# Shaping an antibody against bacterioferritin

A glutamine on a helix of bacterioferritin sits at the heart of this site, offering an antibody both an amide for hydrogen bonding and a surface to rest against. The binder is an antibody Fv with a heavy chain (HC) and a light chain (LC). All structures and outcomes here are computed predictions, untested by experiment.

Target: MAVTSNHVIYRGYTDSSPYPPIRIQAPNKDYANILMDDLAGPKGEFTAMIMYFYQHNMAGKDSGDYGAVIMRIAIAELHHMDILTAVIRKLGGNPQFRGSSKSNKRYWNANSVSYSQDLCKSLKIALEGENHAIEAYENHIQIIEDPNIKNILTRIVVDEKLHKNYITQMIEKYCT

Starting design: VH: EVQLVESGGGLIQPGGSLRLSCAASGLSIRNLDIHWVRQAPGKGLEWVSVLNFRGNAYYADSVKGRFTISRNNSKNTLYLQMNSLRAEDTAIYYCARSFVGRFDSWGQGTLVTVSS VL: DIQMTQSPSSVSASVGDRVTITCRASQGIDDELAWYQQKPGKAPQLLIYAADNLESGVPPRFSGSGSGTDFTLTITSLQPEDFASYYCQQSYNEQPWTFGGGTKVEIK

This is the structural model for those sequences.
């Protein structure tokens, strides 16, 4: 008996515009701490990536392309984590998976992830997560003065708005 | 369900101008990526333009500088302004909504004929 | 621009036949390919997206396969209502998205 296994290789669900260069004006550990929350705070990129990975693996046949697209969104969040870690390192931080010093330096843990298997509930939780991410990045864009970092975060927000748009349309289709 | 209805087609001379409309119902056009796709008589489909949900416009090389895509969110309507029309622009023009790389809703089309 | 080469340009077949239409991209496009059916005088309609996913309401006699550069649409038991033109379309990168030249399926 021959077994052939075909795995889909996904690419991230990202805007087509290029990411800006990874540059900073000067090292700044306060800025690094702000970005640590975006990376691995309880509602940061790591939580989003892992939650979407779970949703991908639990998606049913009745969800259209949700299973595939949510995986592509998870990969986009991994790209954002990669960008954030590069910026944190240049700023003089250590991008361990934990929030800022204000969060008592707790390592990230799976309690941050929702394990809902209901499509509509999962979509609403995903929408809340994307809204939070957009708001958080836009706040950080306002308080960080380095224009290189502002440009990077602004470009990440473009992807988050793309994710929000997809999730919103899925809610309209599958949730009454 | 998204429904799209095109209008504004007709006969025009080369060098003329024409504005097509695409009226949407069922969903707010503000959240949609809507394209124009055309089909010359007896020919295949050709992508023309898109206005995405963020308001960015893109055009096929064959129409850049001559065509402008826009929308009026309060009227839930997309437009294609076509200037400097050529015989090669003769086609049925469809508006179509894209969702994750595919055209899942189409209008019925409006015919544009460019001839002397 | 990514060119989509579709073959054959036309095919004549009988009811019940298996019909295969192919589409080749000028570069790799992963699974970012859709198939459309267009009946005479009508707008195109989506059949298959992401290479092999059947759109809701499309009969199971339609199937898609392929990845990378080579893609196939198959109709396993041709019916009279399948008389139409068929188009592939890629959405791999930023615009322009492009269509294949089309395949006209004629029922004997």
């Amino acid at each position: 008996m021959a077994v052939t296994s075909n795995h889909v290789i996904y690419r991230g669900y990202t805007d087509s515009s290029p990411y800006p260069p990874i540059r900073i004006q000067a090292p700044n550990k306060d800025y690094a701490n702000i970005l640590m929350d975006d990376l691995a705070g309880p509602k940061g990129e790591f939580t989003a990536m892992i939650m979407y990975f779970y949703q991908h693996n639990m998606a049913g046949k009745d969800s259209g392309d949700y299973g595939a697209v949510i995986m592509r969104i998870a990969i986009a969040e991994l790209h954002h984590m990669d960008i954030l870690t590069a910026v944190i390192r240049k700023l003089g931080g250590n991008p361990q998976f934990r929030g800022s010093s204000k969060s008592n330096k707790r390592y990230w843990n799976a309690n941050s992830v929702s394990y809902s298997q209901d499509l509509c509930k999962s979509l609403k939780i995903a929408l809340e997560g994307e809204n939070h991410a957009i708001e958080a990045y836009e706040n950080h864009i306002q308080i960080i003065e380095d224009p290189n970092i502002k440009n990077i975060l602004t470009r990440i927000v473009v992807d988050e708005k793309l994710h929000k748009n997809y999730i919103t349309q899925m809610i309209e289709k599958y949730c009454t | 369900e998204v429904q799209l209805v095109e209008s504004g087609g007709g006969l025009i001379q080369p060098g003329g101008s024409l504005r097509l409309s695409c009226a949407a119902s069922g969903l707010s056009i503000r959240n949609l990526d809507i394209h124009w796709v055309r089909q010359a008589p007896g020919k295949g489909l050709e992508w023309v333009s898109v206005l995405n949900f963020r308001g960015n416009a893109y055009y096929a090389d064959s129409v850049k500088g001559r065509f402008t895509i826009s929308r009026n969110n309060s009227k839930n309507t997309l437009y294609l302004q076509m200037n400097s029309l050529r015989a090669e622009d003769t086609a049925i023009y469809y508006c179509a909504r894209s969702f994750v790389g595919r055209f899942d809703s189409w209008g019925q089309g409006t015919l544009v004929t460019v001839s002397s | 621009d990514i060119q989509m080469t579709q073959s054959p340009s036309s095919v004549s077949a009988s009811v019940g036949d298996r019909v295969t239409i192919t589409c080749r991209a000028s570069q790799g496009i992963d699974d970012e390919l859709a198939w459309y059916q267009q009946k005479p005088g009508k707008a195109p309609q989506l059949l298959i997206y992401a290479a092999d996913n059947l759109e809701s309401g499309v009969p199971p006699r339609f199937s898609g396969s392929g990845s990378g550069t080579d893609f196939t649409l198959t109709i396993t038991s041709l019916q009279p209502e399948d008389f139409a033109s068929y188009y592939c379309q890629q959405s791999y990168n930023e615009q322009p998205w492009t269509f294949g030249g089309g395949t006209k399926v004629e029922i004997k």

Numbering is sequential along each chain rather than by an antibody scheme. Binder residues carry HC or LC, and unmarked residues are the target's.

At the start, that glutamine, Gln169, meets HC Asn31, HC Arg97 and HC Phe99, while HC Phe53 lies against Lys161, Leu162 and Asn165. Salt bridges join HC Arg54 to Asp15, HC Arg102 to Asp65, and the acidic CDR-L1 loop to Arg11 and Arg72. Each trial is built on and compared with the working design, the best so far.

## CDR-H1 beside the helix

Trial 1. What happens with HC N31L and LC Q95R?

Result: Predicted affinity increases, and both mutations enter the working design. HC Leu31 keeps the backbone hydrogen bonds to Asn165 and Gln169 and adds packing against Thr168. HC Leu27 settles against Gln169 and Glu172, while HC Phe99 leaves Met170. LC position 95 has no lasting contact before or after, so extra nonpolar contact along the helix is a plausible, though unisolated, cause.

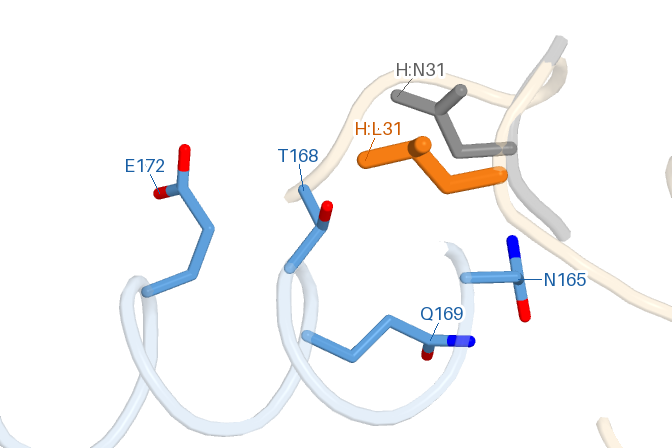
HC N31L near Asn165, Thr168, Gln169 and Glu172, with the old side chain gray, the new one orange and target residues blue. Throughout, dashed lines are the polar contacts of just the one model drawn; the text goes by what most predictions agree on, which may be fewer bonds.

## The CDR-H2 and CDR-H3 contacts

Trial 2. How do HC F53S and HC R54P fare together?

Result: The pair comes out far behind in the prediction. Serine hydrogen-bonds to Asn165 but lacks the ring's reach to Lys161 and Leu162. Proline touches Leu162 but cannot form the Asp15 salt bridge, and LC Asp30 loses its bridge to Arg11. A new hydrogen bond from HC Asn52 to Asp15 apparently does not compensate.

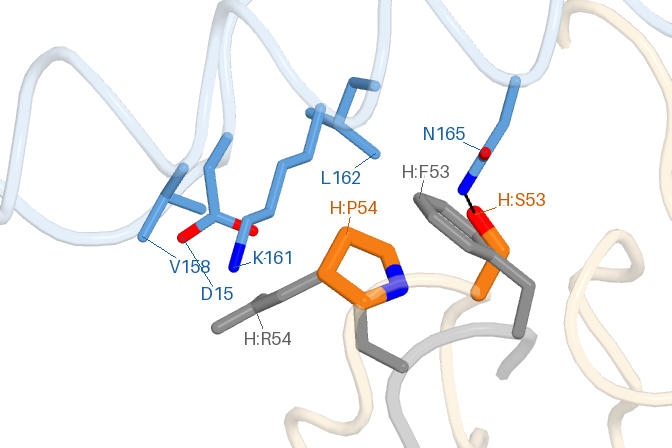
HC F53S and HC R54P with Asp15, Lys161, Leu162 and Asn165.

Trial 3. What follows from HC F53N and HC F99L?

Result: The modelled interaction gets much weaker. The mutations remove the rings lying against Lys161, Leu162 and Asn165 and against Tyr166 and Gln169. Lost aromatic surface may matter, but the variant cannot be placed reliably, so its contacts are unknown.

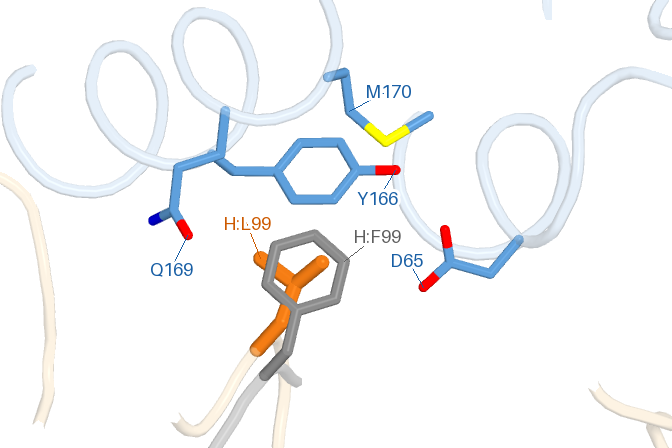
HC F99L with Asp65, Tyr166, Gln169 and Met170.

Trial 4. What about HC L31Y, HC F99L, HC V100L and LC Y92V?

Result: Predicted affinity decreases sharply. In the working design, HC Leu31 touches Thr168, HC Phe99 and HC Val100 share Tyr166, and LC Tyr92 rests on Arg11. The replacements are largely hydrophobic too, hinting that shape matters, but there is no dependable structure to check.

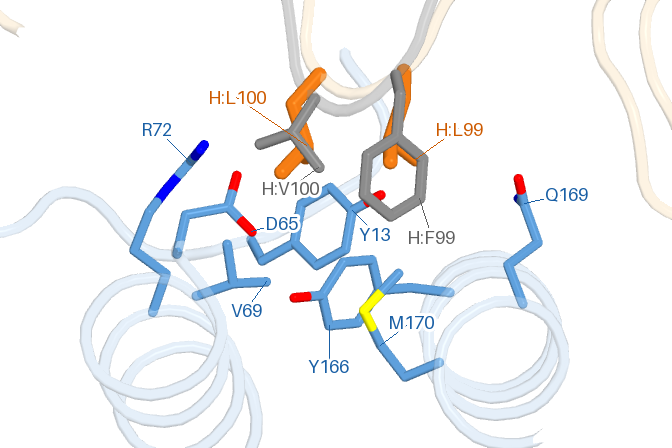
HC V100L and HC F99L near Val69, Tyr166 and Gln169.

Trial 5. Where do HC F99Y, LC E32Y, LC S91W and LC E94H lead?

Result: This variant falls far behind in the prediction. The antibody shifts, with HC Tyr99 hydrogen-bonding to Asp65 and leaving Tyr166, and HC Arg97 and HC Leu27 releasing Gln169. LC Tyr32 trades salt bridges to Arg11 and Arg72 for packing and a bond to the Arg11 backbone, though LC Asp31 picks up Arg72. LC His94 loses the hydrogen bond to Ser16, and LC Trp91 only grazes Tyr13. The new contacts seem a poor exchange for the old.

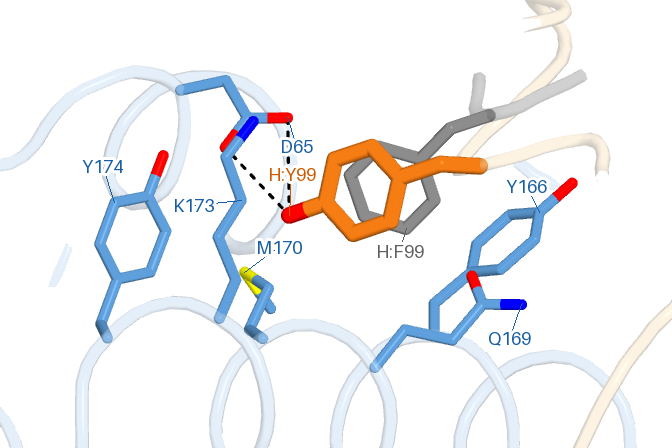
HC F99Y with Asp65, Tyr166, Gln169, Met170 and Lys173.

Trial 6. What is the effect of HC F53Y, HC R54P, LC D31E and LC Y92K?

Result: The modelled interaction becomes far weaker. HC Tyr53 bonds to the Lys161 backbone and stays on Asn165 but leaves Leu162. HC Pro54 gives up the Asp15 salt bridge, and LC Glu31 remains out of contact. LC Lys92 loses the packing on Arg11, where a positive side chain is probably unwelcome.

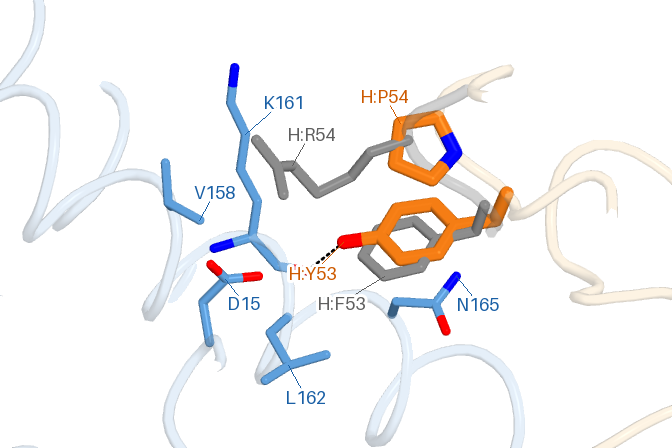
HC F53Y and HC R54P beside Asp15, Lys161, Leu162 and Asn165.

Trial 7. How does the design respond to HC R54M, HC R97T, HC F99W and HC R102H?

Result: Predicted affinity decreases greatly. The arginines that reach Asp15, Gln169 and Asp65 are gone, and the ring against Tyr166 is enlarged. Poorer charge pairing is a reasonable guess, although no trustworthy pose emerges.

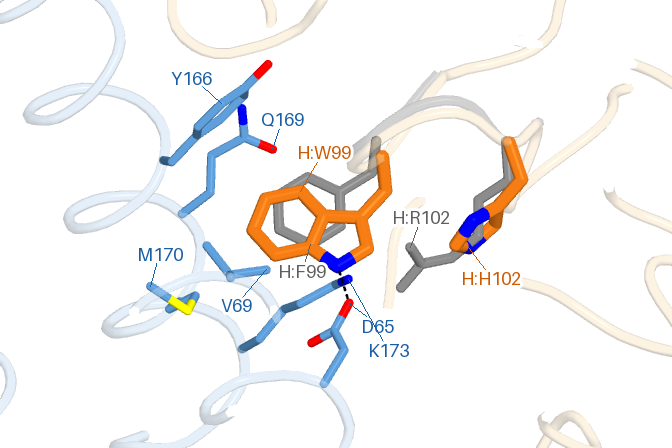
HC F99W and HC R102H near Asp65, Tyr166 and Gln169.

## Around Asn165 and Gln169

Trial 8. What do HC L31Y and HC R97N do?

Result: They come out far behind in the prediction. HC Tyr31 retains Thr168 and the backbone bond to Gln169 but loses the bond to Asn165. HC Asn97, much shorter than arginine, no longer hydrogen-bonds to Gln169, and HC Leu27 also leaves it. A looser hold on this glutamine may outweigh the return of HC Phe99 to Met170.

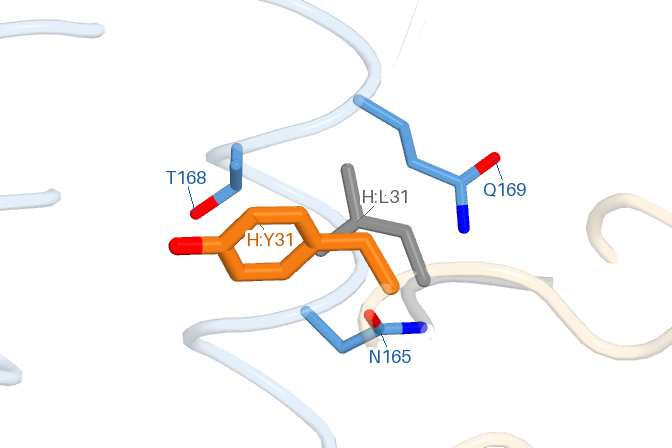
HC L31Y with Asn165, Thr168 and Gln169.

Trial 9. What if HC L31F is paired with HC F53S?

Result: The modelled interaction gets weaker. HC Phe31 keeps Thr168 and Gln169 but loses its backbone bond to Asn165, while HC Ser53 offers Asn165 a hydrogen bond in place of broad packing. HC Phe99 regains Met170, but LC Tyr49 leaves Asp65 and LC Glu94 leaves Ser16. The setback is smaller than in trial 2, suggesting that HC R54P adds to the cost there.

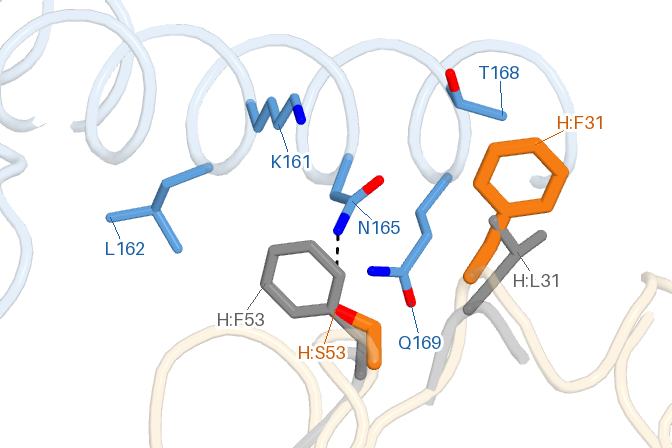
HC L31F and HC F53S along Lys161, Leu162, Asn165, Thr168 and Gln169.

Trial 10. How do HC L31N, HC R54Q, LC N53S and LC P96R compare with the working design?

Result: Predicted affinity decreases steeply. Restoring HC Asn31 removes the Thr168 packing, and HC Leu27 slips off Gln169. Neutral HC Gln54 loses the Asp15 bridge and merely brushes Val158 and Lys161. Neither mutated LC position holds the target before or after, so the HC losses are the likelier explanation.

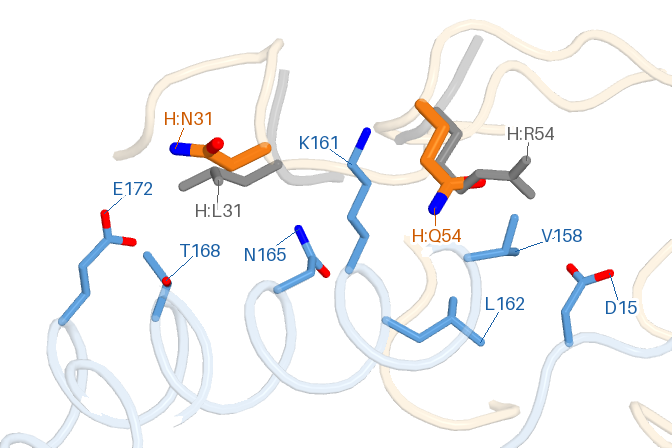
HC L31N and HC R54Q near Asp15, Val158, Lys161, Asn165 and Thr168.

Trial 11. What comes of HC L31N, HC V100P, HC R102K and LC N93Y?

Result: The prediction puts this set far behind. Thr168 packing disappears again, and HC Pro100 keeps Tyr166 but exchanges Val69 for Tyr13. HC Lys102 preserves the Asp65 bridge yet sits near Lys173, which may repel it. LC Tyr93 finds no stable partner.

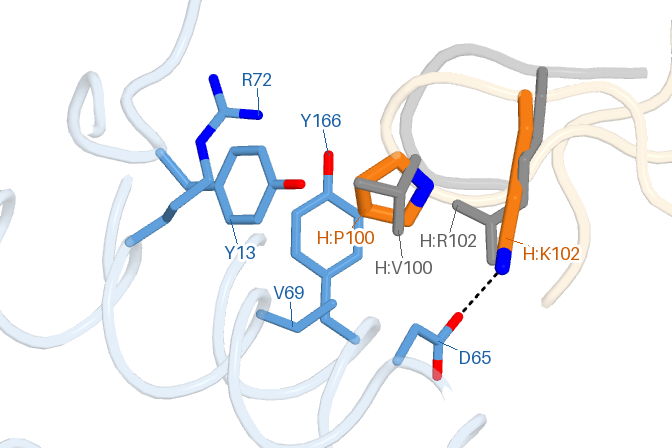
HC V100P and HC R102K with Tyr13, Asp65, Val69 and Tyr166.

Trial 12. What happens with HC L32T, HC F53H, HC R54I and HC F99Q?

Result: The modelled interaction gets far weaker. HC Leu32 only skims Gln169, whereas the other replaced residues supply aromatic packing on the helix and the Asp15 bridge. Their loss probably matters more, but the variant's placement is too uncertain to tell.

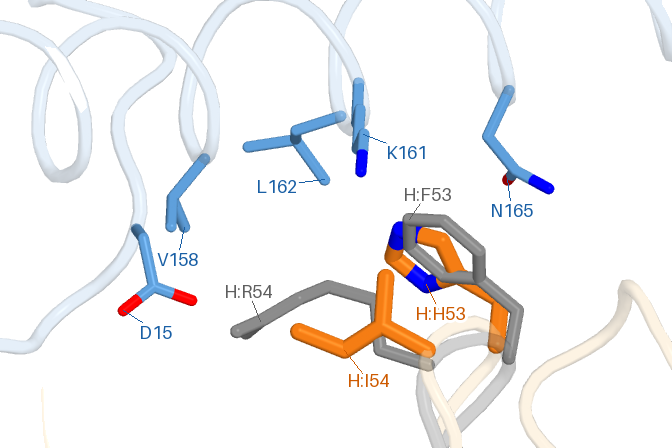
HC F53H and HC R54I, laid onto the working design's pose, near Asp15, Lys161, Leu162 and Asn165.

## The helix face and the Arg11 loop

Trial 13. Where do HC L27I, HC R30K, LC D30L and LC P96R lead?

Result: The variant comes out ahead in the prediction and becomes the working design, carrying all four mutations forward. HC Ile27 keeps Glu172 but leaves Gln169. LC Leu30 replaces a salt bridge with packing against Arg11, whose long side chain has a nonpolar stem. HC Phe99 regains Met170 and LC Arg95 hydrogen-bonds to Ser16, while LC Tyr49 leaves Asp65. HC Lys30 and LC Arg96 make no persistent contact, and no single mutation can take the credit.

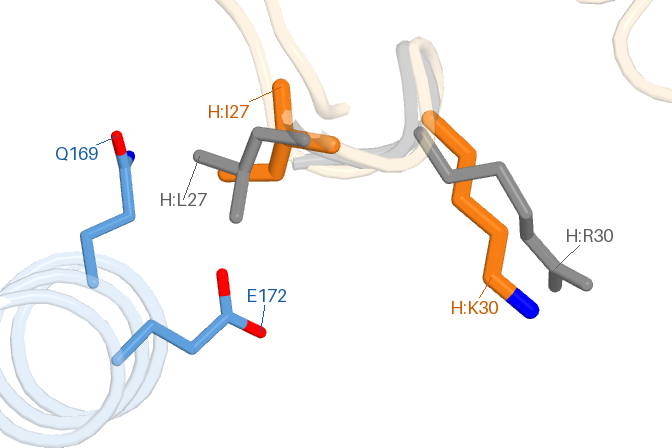
HC L27I and HC R30K with Gln169 and Glu172.

Trial 14. What about HC L31Y, HC F99T, LC Y92L and LC E94M?

Result: Predicted affinity decreases by a wide margin. Threonine is probably too small to cover Tyr166, Gln169 and Met170 as HC Phe99 does, and the LC Tyr92 ring against Arg11 is also removed. Without a reliable pose, these effects cannot be separated from the other changes.

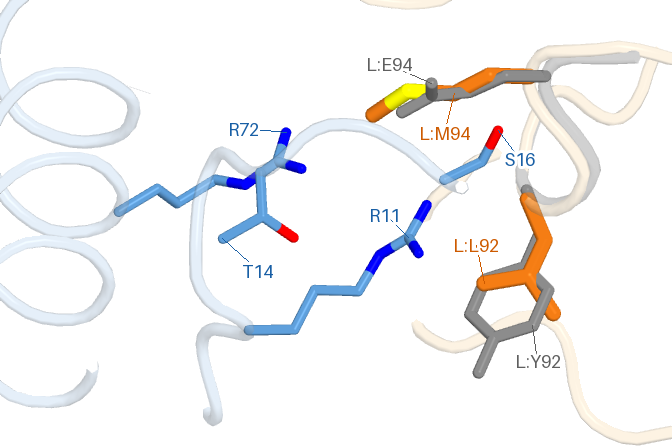
LC E94M and LC Y92L, laid onto the working design's pose, near Arg11, Thr14, Ser16 and Arg72.

Trial 15. How do HC F53L, HC R54N, HC F99H and HC R102K fare?

Result: They land far behind in the prediction. Lysine keeps the charge that pairs with Asp65, but Asp15 loses its arginine partner and the helix loses both phenylalanines. Those losses may be responsible, though the new contacts cannot be resolved.

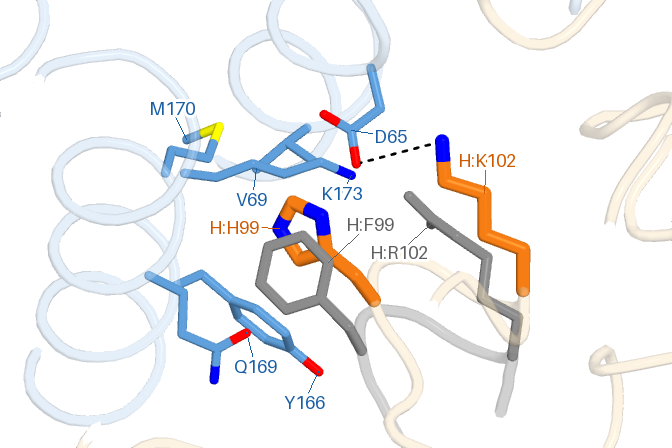
HC F99H and HC R102K beside Asp65, Tyr166, Gln169 and Met170.

Trial 16. What follows from HC I27R and HC F53D?

Result: Predicted affinity is essentially unchanged, and the working design stays as it is. HC Arg27 turns packing on Glu172 into a salt bridge. HC Asp53 touches and hydrogen-bonds to Asn165 but gives up Lys161 and Leu162, and HC Arg54 leaves Val158. Gains may be offsetting losses, so a ring at HC position 53 appears dispensable in this combination.

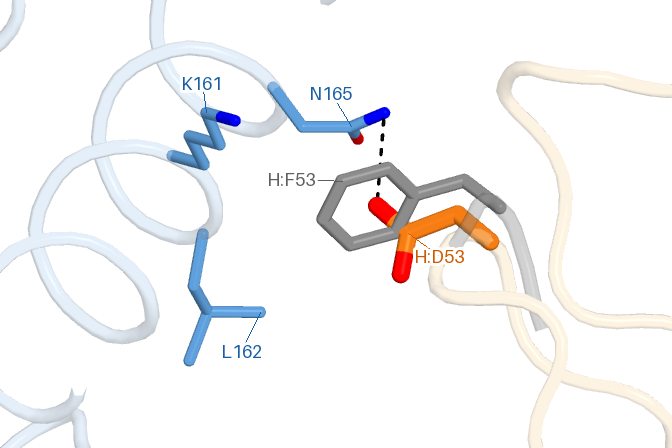
HC F53D with Lys161, Leu162 and Asn165.

Trial 17. What is the effect of HC F99L, LC D31F, LC E32D and LC Y92V?

Result: The modelled interaction gets much weaker. HC Leu99 holds Tyr166 but not Gln169 or Met170, and LC Val92 scarcely reaches Arg11, losing the backbone hydrogen bond. LC Asp32 preserves the Arg11 bridge. New packing, including LC Phe31 on Ile9 and HC Val100 on Tyr13, apparently cannot replace the lost rings.

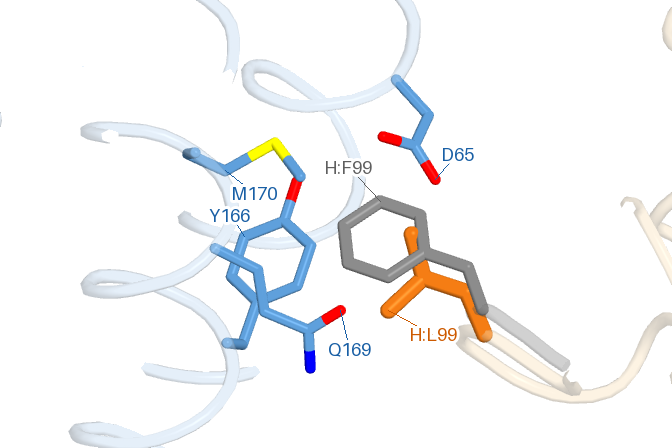
HC F99L near Asp65, Tyr166, Gln169 and Met170.

## The whole interface

The best design comes from trial 13 and stands far ahead of the start in the prediction. It carries HC L27I, HC R30K, HC N31L, LC D30L, LC Q95R and LC P96R.

Final design: VH: EVQLVESGGGLIQPGGSLRLSCAASGISIKLLDIHWVRQAPGKGLEWVSVLNFRGNAYYADSVKGRFTISRNNSKNTLYLQMNSLRAEDTAIYYCARSFVGRFDSWGQGTLVTVSS VL: DIQMTQSPSSVSASVGDRVTITCRASQGILDELAWYQQKPGKAPQLLIYAADNLESGVPPRFSGSGSGTDFTLTITSLQPEDFASYYCQQSYNERRWTFGGGTKVEIK

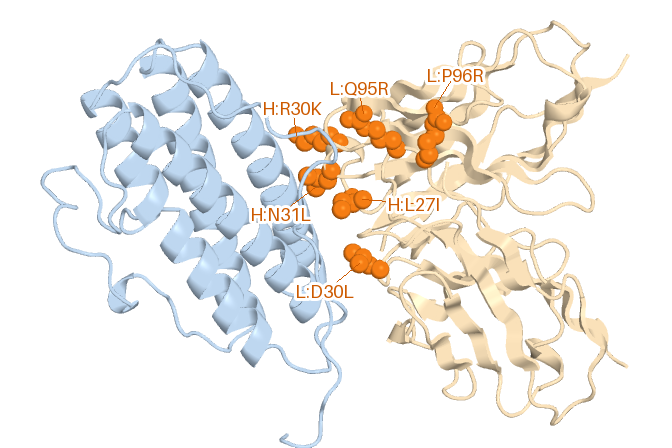
The final complex, with the target pale blue, the binder pale orange and side chains that differ from the start as orange spheres.

Every trial combines mutations, so preferences at single positions are inferences. Along the helix, the predictions favor phenylalanine at HC 99 across Tyr166, Gln169 and Met170, a compact valine at HC 100 against Val69 and Tyr166, and the long hydrogen-bond donor HC Arg97 at Gln169. They also favor leucine at HC 31, with its backbone bonded to Asn165 and Gln169. HC Ile27 with HC Phe53 serves about as well as HC Arg27 with HC Asp53.

Around this core, they favor arginines at HC 54 and HC 102 for Asp15 and Asp65, and LC Arg95 near Ser16. Arg11 is best met by a mix of charge and packing from LC Glu32, LC Tyr92 and LC Leu30. The predictions argue against replacing HC Phe99, even with another aromatic, removing the arginines that face Asp15, Asp65 and Gln169, putting a ring at HC 31, or taking the ring from LC 92.